The target is an SDR family NAD(P)-dependent oxidoreductase from Klebsiella pneumoniae: MARVVVITGGGTGIGAACPRLMRAAGDRVFITGRREAPLQAVADETGATALVGDAADGEVWRQRLLPAILDQTGGIDVLICSAGGQSAKADRRE

The starting binder is an antibody Fv: VH: QVQLVESGGGVVQPGRSLRLSCAASGFTFSEYNMHWIRQSPGKGLEWVAIIIYKYDLDYYADSVKGRFTISRDNSKNTLYLQMNSLRAEDTAVYYCAKRPTSYSRRRVGDEVWGQGTTVTVSS VL: DIQMTQSPSTLSTSVGDRVTITCRASQSIQNFLAWYQQKPGKAPKLLIYKGSTLESGVPSRFSGSGSGTEFTLTISSLQPDDFATYYCQQRLTGNTFGQGTKLEIK

Modelled complex:
Amino acid sequence: MARVVVITGGGTGIGAACPRLMRAAGDRVFITGRREAPLQAVADETGATALVGDAADGEVWRQRLLPAILDQTGGIDVLICSAGGQSAKADRRE
Amino acid sequence: QVQLVESGGGVVQPGRSLRLSCAASGFTFSEYNMHWIRQSPGKGLEWVAIIIYKYDLDYYADSVKGRFTISRDNSKNTLYLQMNSLRAEDTAVYYCAKRPTSYSRRRVGDEVWGQGTTVTVSS
Amino acid sequence: DIQMTQSPSTLSTSVGDRVTITCRASQSIQNFLAWYQQKPGKAPKLLIYKGSTLESGVPSRFSGSGSGTEFTLTISSLQPDDFATYYCQQRLTGNTFGQGTKLEIK
Repeated sequence: MARVVVITGGGTGIGAACPRLMRAAGDRVFITGRREAPLQAVADETGATALVGDAADGEVWRQRLLPAILDQTGGIDVLICSAGGQSAKADRRE
Repeated sequence: QVQLVESGGGVVQPGRSLRLSCAASGFTFSEYNMHWIRQSPGKGLEWVAIIIYKYDLDYYADSVKGRFTISRDNSKNTLYLQMNSLRAEDTAVYYCAKRPTSYSRRRVGDEVWGQGTTVTVSS
Repeated sequence: DIQMTQSPSTLSTSVGDRVTITCRASQSIQNFLAWYQQKPGKAPKLLIYKGSTLESGVPSRFSGSGSGTEFTLTISSLQPDDFATYYCQQRLTGNTFGQGTKLEIK
């Protein structure tokens, strides 16, 4: 039973550590961030999928990142916002 | 056994509306994202829209955004495309398609396209 | 938008030949590339996804390679059934198809 996990800011800091653990547990992991190089490095190490974009920009999130994820998965189980080490469960609201 | 059959195509004048249907059978329709893709001699293959099976979410190509609406009726195993304000460049064969998703857990051989229905927009 | 450019546009070839078709993306799409085959009057048929994974029922003479911006579809020994038009599609952000490569009998 694989979860779909999205980690914003997943190219650096705590956000970069989580993909390794979650991929080892069998989760389908997407990481987002503004800079391709750090994201791609984490994706290459862990097997996560890198999606370049600033998830804090609501238009980028709703119109580019979210549809890219949902096209492949149909849903998100866990959303982790990597700002200062905080993480959160996926929110099913609109 | 998986089958998708499009219908509702025809010849219409610019500015008019048309509704396409896609009848699905042989799989659990309610558990899959569904797509519309079109093909024209001038533009080739062009993705048009997706409806996400789990949420009330749908997405559109920029060329049709605001004019087309994708919808589904799971009780009838039918996908729809409402096409408003049709333009000459909307002339194409329209296909519906299903793709596997992580939540379906069905993979390999699960991508299926219909045979298409032709829409011609001409004055 | 991510632009997908295929080459060649048309390829004349013979049964038994090794065929290579190239697809270039305007920016990195990682391995989110699919290849389709289409015969006249029919819908496209998925051959390969994630750059190199064969769809079920696709003959092993088909293979895909590449990542990032450049991808290749190879048919190791062309069969009569392989004369068709081939399309690549990126699936990373949105869905963009190449213009196609028509494979013709020489």

The site centers on the target helix carrying P67 through T73, the loop after it, and strands bearing V4, R28 and T49 to L51. Antibody residues are marked heavy or light and numbered sequentially along each chain; unmarked residues are the target's. Every structure and binding outcome here is computed, not measured.

## Heavy 33 and 53

What do heavy N33D and heavy Y53I do? Predicted affinity decreases. Originally, heavy N33 hydrogen-bonds to the L70 and D71 backbone, and heavy Y53 rests on G74. The variant has no reliable pose, though an aspartate near D71 could plausibly be repelled.

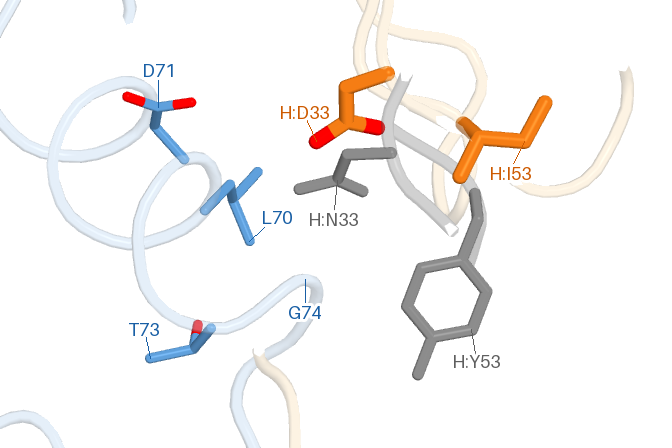
Heavy N33D and Y53I near L70, D71 and G74, with old side chains gray, new ones orange and target residues blue. Throughout, dashed lines are the polar contacts of just the one model drawn; a bond that most other predictions lack is treated as absent in the text.

## Heavy 59, light 32

How about heavy Y59L with light F32D? This design is predicted to bind much more weakly. It removes aromatic rings that lay against P67 and against T49 and Q72, respectively. Its placement is too uncertain to blame either swap.

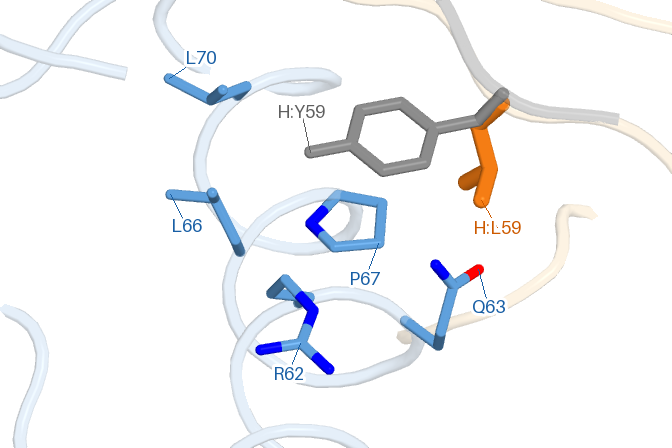
Heavy Y59L, overlaid on the earlier pose, near L66, P67 and L70.

## Heavy 52 and 99

Do heavy I52F and heavy R99Y help? Predicted affinity is lower. The phenylalanine keeps L70 and trades G74 for P67, while the neutral tyrosine gives up a salt bridge with D71. Neighboring contacts also disappear, suggesting a disturbed fit.

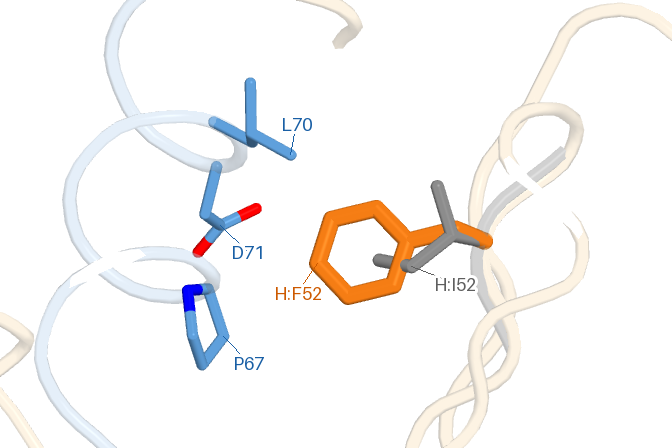
Heavy I52F near P67, L70 and D71, with the old binder overlaid on the new pose.

## Light 28 and 94

What follows from light S28R and light G94L? Predicted affinity increases, and this becomes the parent sequence. Light 28 goes from grazing E36 to lying against Q40. Leucine covers P67 and D71 where glycine made no lasting contact, and the backbones of light R91 and light L92 gain hydrogen bonds to Q72. A closer fit along the helix may explain the gain.

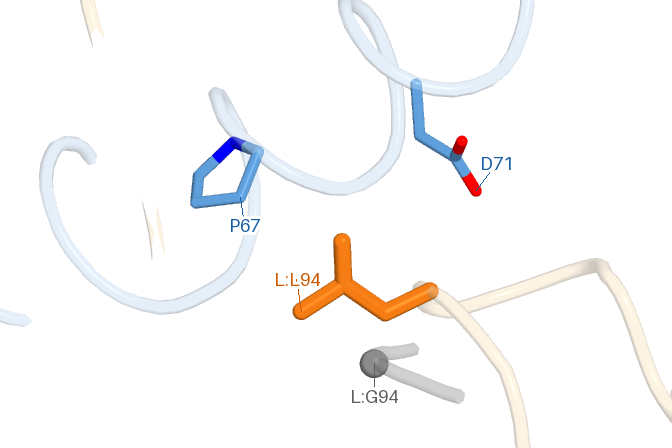
Light G94L beside P67 and D71.

## Heavy 103 and 105

And heavy Y103R with heavy R105D? The design is predicted to bind more tightly, so both swaps carry forward. Heavy Y103 had only skimmed the target; arginine lies on V4, hydrogen-bonds to the T73 and G75 backbone, and pairs with D77. Heavy 105, previously unengaged, forms a salt bridge with R23. Both new charges find opposite partners.

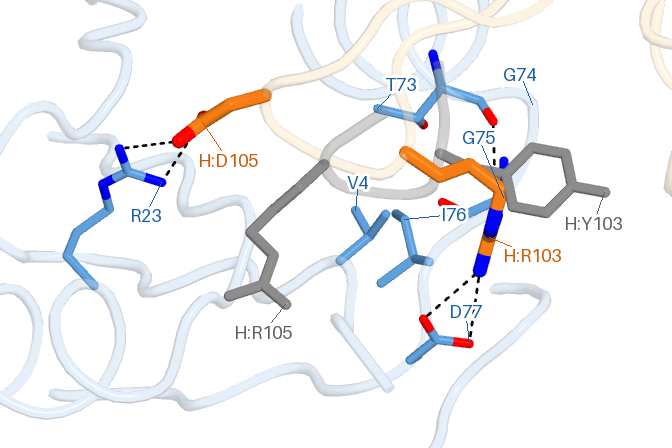
Heavy Y103R and R105D with V4, R23, T73, G75 and D77.

## Heavy 55 and 103

Can heavy Y55A and heavy R103I improve on that? They make a poorer predicted binder. Alanine loses the tyrosine's packing on L70, G75 and R93 and its hydrogen bond to the I76 backbone. Isoleucine still touches V4 but cannot supply arginine's polar bonds.

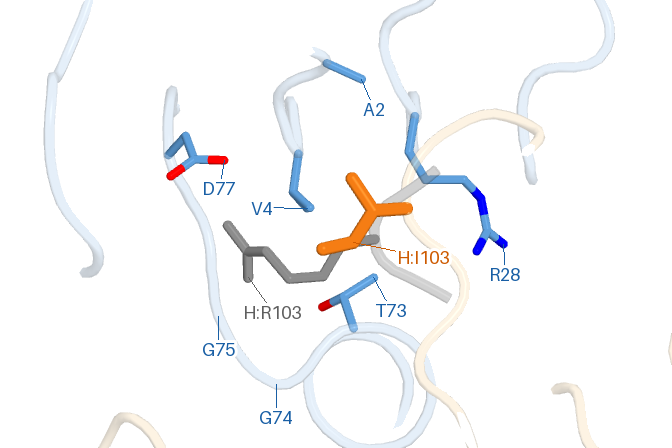
Heavy R103I near V4, T73, G75 and D77.

## Heavy 33 and 59

What about heavy N33K and heavy Y59I? The pair is computed to be unfavorable. Lysine replaces hydrogen bonds to the target backbone with a salt bridge to D71, but heavy H35 loses its own bond to D71. Isoleucine still meets P67. The long lysine may disrupt an existing polar network.

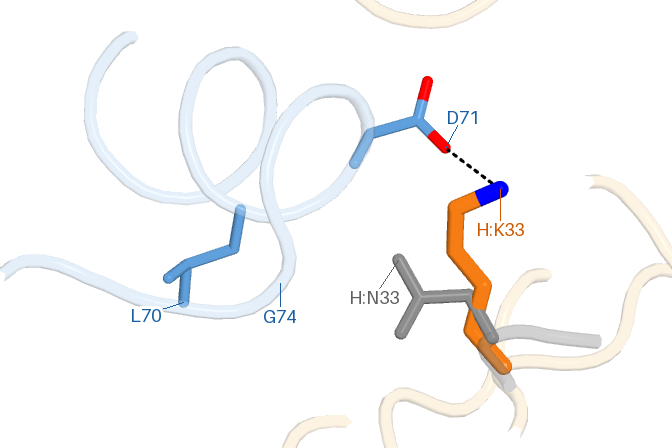
Heavy N33K beside L70, D71 and G74.

## Heavy 53, light 93

Do heavy Y53M and light T93S matter? Predicted affinity is essentially unchanged. Methionine lets go of G74, and serine only brushes A68, where threonine packed. Both contacts appear dispensable.

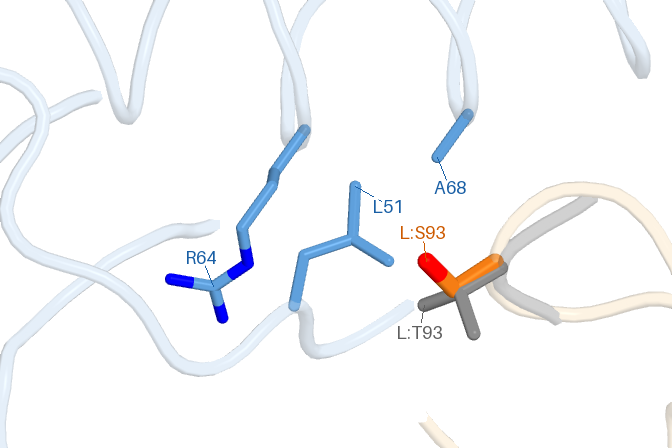
Light T93S near R64 and A68.

## Heavy 55, light 92

How do heavy Y55E and light L92P fare? Predicted affinity decreases. Glutamate stays against L70 and G75 but loses the bond to I76. Proline, which has no backbone NH, gives up both L51 and the hydrogen bond to Q72; light R91 loses its Q72 bond too.

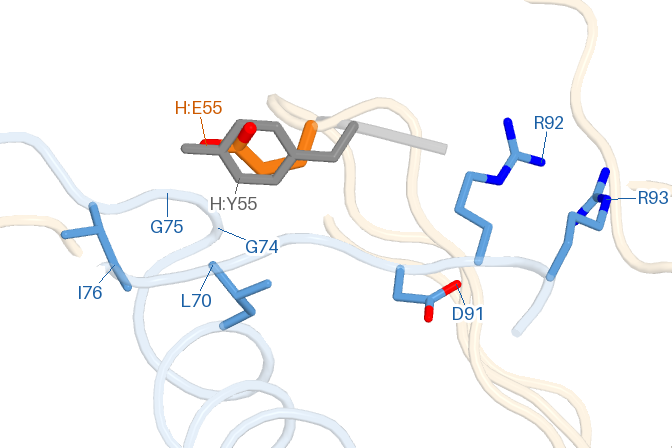
Heavy Y55E near L70, G75, I76 and R93.

## Light 92 and 94

Are the conservative swaps light L92I and light L94V any different? This design is also predicted to bind more weakly. Isoleucine keeps L51 and valine keeps P67, but valine no longer reaches D71, and the light-chain backbone bonds to Q72 vanish. Branching close to the backbone may misposition this loop.

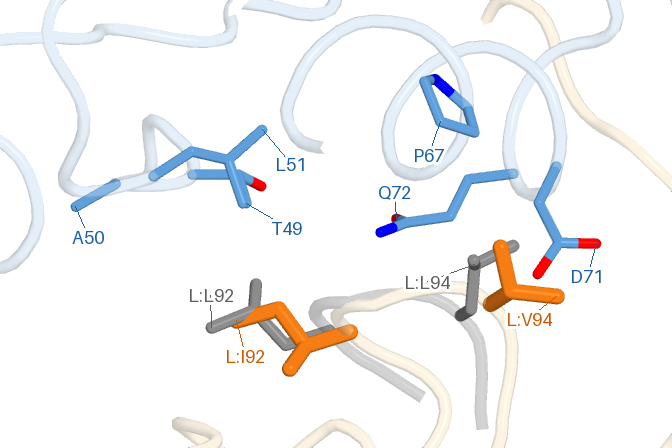
Light L92I and L94V with L51, P67, D71 and Q72.

## Heavy 102, light 32

What happens with heavy S102Q and light F32S? Predicted affinity holds about level. Heavy 102 bonds to R28 and Q72 through its backbone, which glutamine preserves. Serine abandons T49 and Q72, so the light F32 ring seems optional.

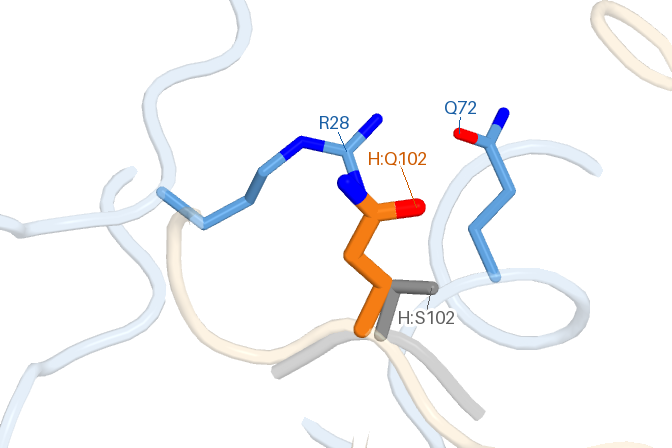
Heavy S102Q beside R28 and Q72.

## Heavy 52 and 103

Does heavy I52F work alongside heavy R103L? Predicted affinity is far lower. Phenylalanine spreads from L70 onto P67 and D71, but leucine retains none of arginine's contacts, and hydrogen bonds to D71, I76 and R28 disappear elsewhere. The added packing apparently cannot replace these polar links.

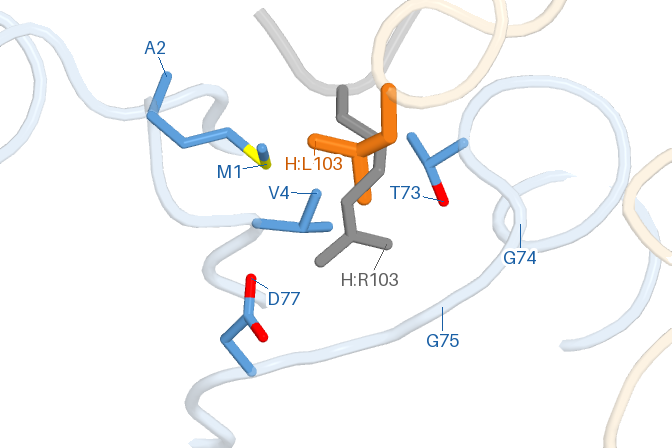
Heavy R103L near V4, T73, G75 and D77.

## Heavy 54 and 102

What do heavy K54R and heavy S102D bring? Predicted binding stays much the same, leaving the parent sequence in place. Heavy 54 exchanges an unfavorable neighbor, R92, for a salt bridge with D77. Aspartate keeps its backbone bonds and adds a salt bridge with R28. The contacts do not explain why nothing is gained.

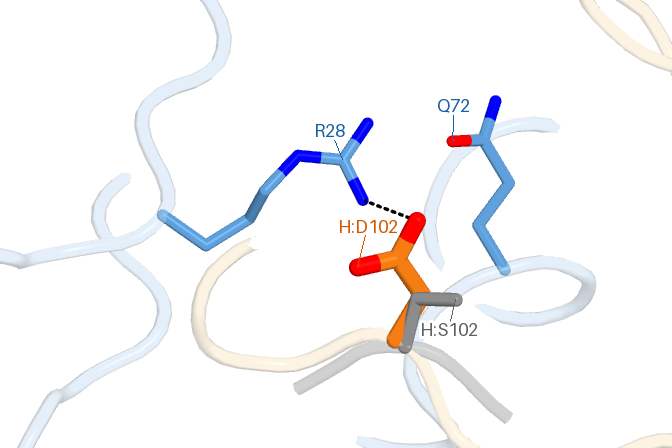
Heavy S102D beside R28 and Q72.

## Heavy 105, light 32

And heavy D105R with light F32Y? Predicted affinity barely moves. Restoring arginine breaks the salt bridge with R23, while tyrosine keeps the ring's packing and adds hydrogen bonds to R28 and T49. The effects may cancel, or both may be small.

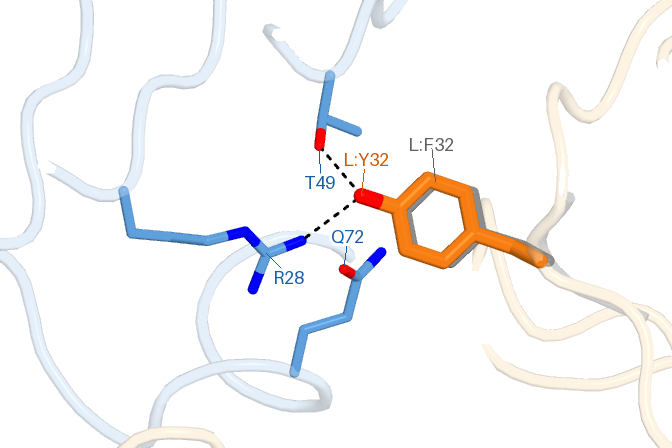
Light F32Y with R28, T49 and Q72.

## Heavy 57, light 92

Is there room for heavy L57K and light L92F? The result is a poorer predicted binder. Heavy 57 only grazes L66 and L70 either way. Phenylalanine still contacts L51, yet light 91 and light 92 lose their backbone bonds to Q72, as with proline and isoleucine. Leucine's shape probably helps hold this loop in place.

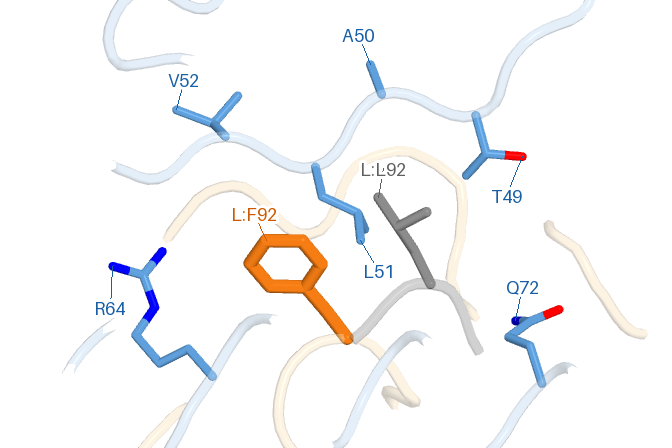
Light L92F near L51 and Q72.

## Heavy 104, light 32

What comes of heavy S104G and light F32E? Predicted affinity is about equal to the parent sequence's. Heavy 104 remains at the fringe, near A2 and R28. Glutamate trades packing for a salt bridge with R28, perhaps offset by light K50's positive charge nearby and by lost hydrogen bonds.

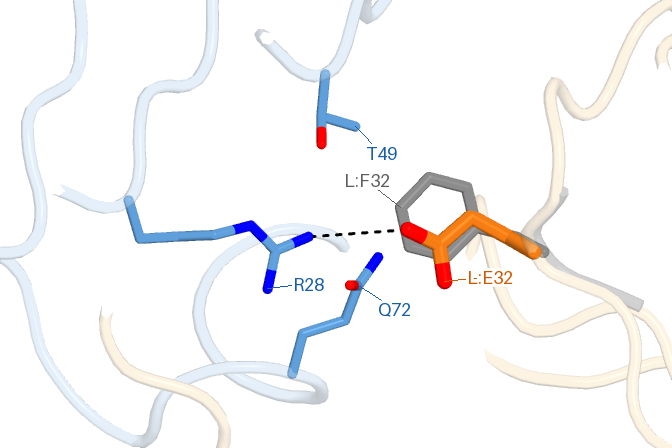
Light F32E near R28, T49 and Q72.

## Heavy 101 and 102

How does heavy T101F combine with heavy S102D? Predicted affinity is higher, making this the parent sequence. Phenylalanine extends threonine's contact with T73 onto G74, and aspartate again pairs with R28, although heavy R103 loses its links to G75 and D77. Since heavy S102D brought no net gain earlier, the ring may matter more, but neither swap is tested alone.

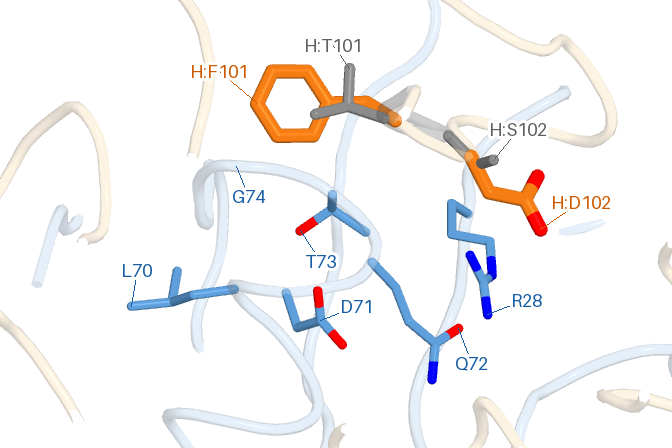
Heavy T101F and S102D with R28, Q72, T73 and G74.

## Heavy 54, light 30

What is the effect of heavy K54D and light Q30N? Together they are computed to be unfavorable. Heavy 54 goes from brushing G74 and G75 to a salt bridge and hydrogen bond with R93. The shorter asparagine, however, loses glutamine's hydrogen bond to the A50 backbone, which may outweigh that gain.

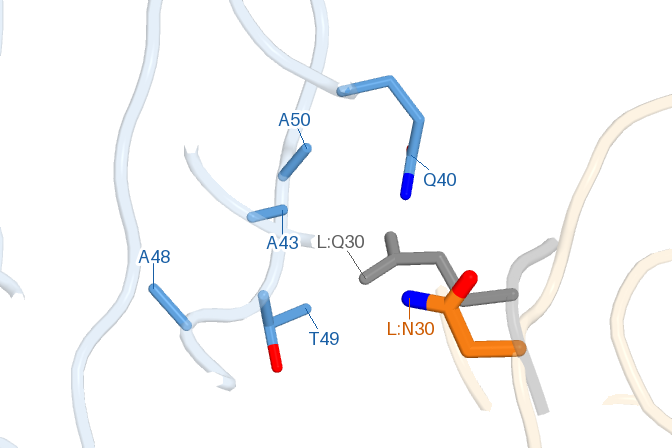
Light Q30N near Q40, T49 and A50.

## The resulting binder

The best design carries light S28R and G94L and heavy T101F, S102D, Y103R and R105D. It has a confidently modeled interface and is predicted to bind far more tightly than the start.

Its sequence is: VH: QVQLVESGGGVVQPGRSLRLSCAASGFTFSEYNMHWIRQSPGKGLEWVAIIIYKYDLDYYADSVKGRFTISRDNSKNTLYLQMNSLRAEDTAVYYCAKRPFDRSDRRVGDEVWGQGTTVTVSS VL: DIQMTQSPSTLSTSVGDRVTITCRASQRIQNFLAWYQQKPGKAPKLLIYKGSTLESGVPSRFSGSGSGTEFTLTISSLQPDDFATYYCQQRLTLNTFGQGTKLEIK

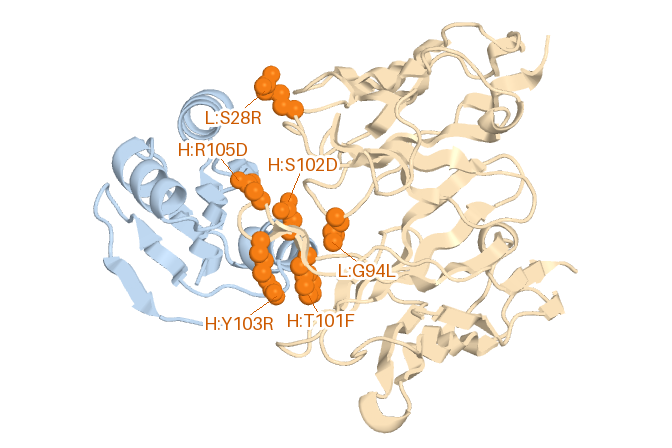
The final complex, with the target pale blue, the binder pale orange and changed side chains as orange spheres.

Bearing in mind that every swap is tested in a pair, the predictions favor a close fit along the helix from P67 to T73 and the loop beyond. That means leucines at light 92 and light 94, against L51 and P67, with the backbone bonded to Q72. It also means aromatic rings at heavy 55, heavy 59 and heavy 101, covering L70, P67 and T73–G74.

Around that packing, they favor heavy N33, heavy R103 and light Q30 hydrogen-bonding to the target backbone, and aspartates at heavy 102 and heavy 105 facing R28 and R23. Light 32 is comparatively tolerant. They disfavor designs with a charge at heavy 33, a bulky ring at heavy 52, an aliphatic residue at heavy 103, or new salt bridges that come at the expense of the helix and backbone contacts.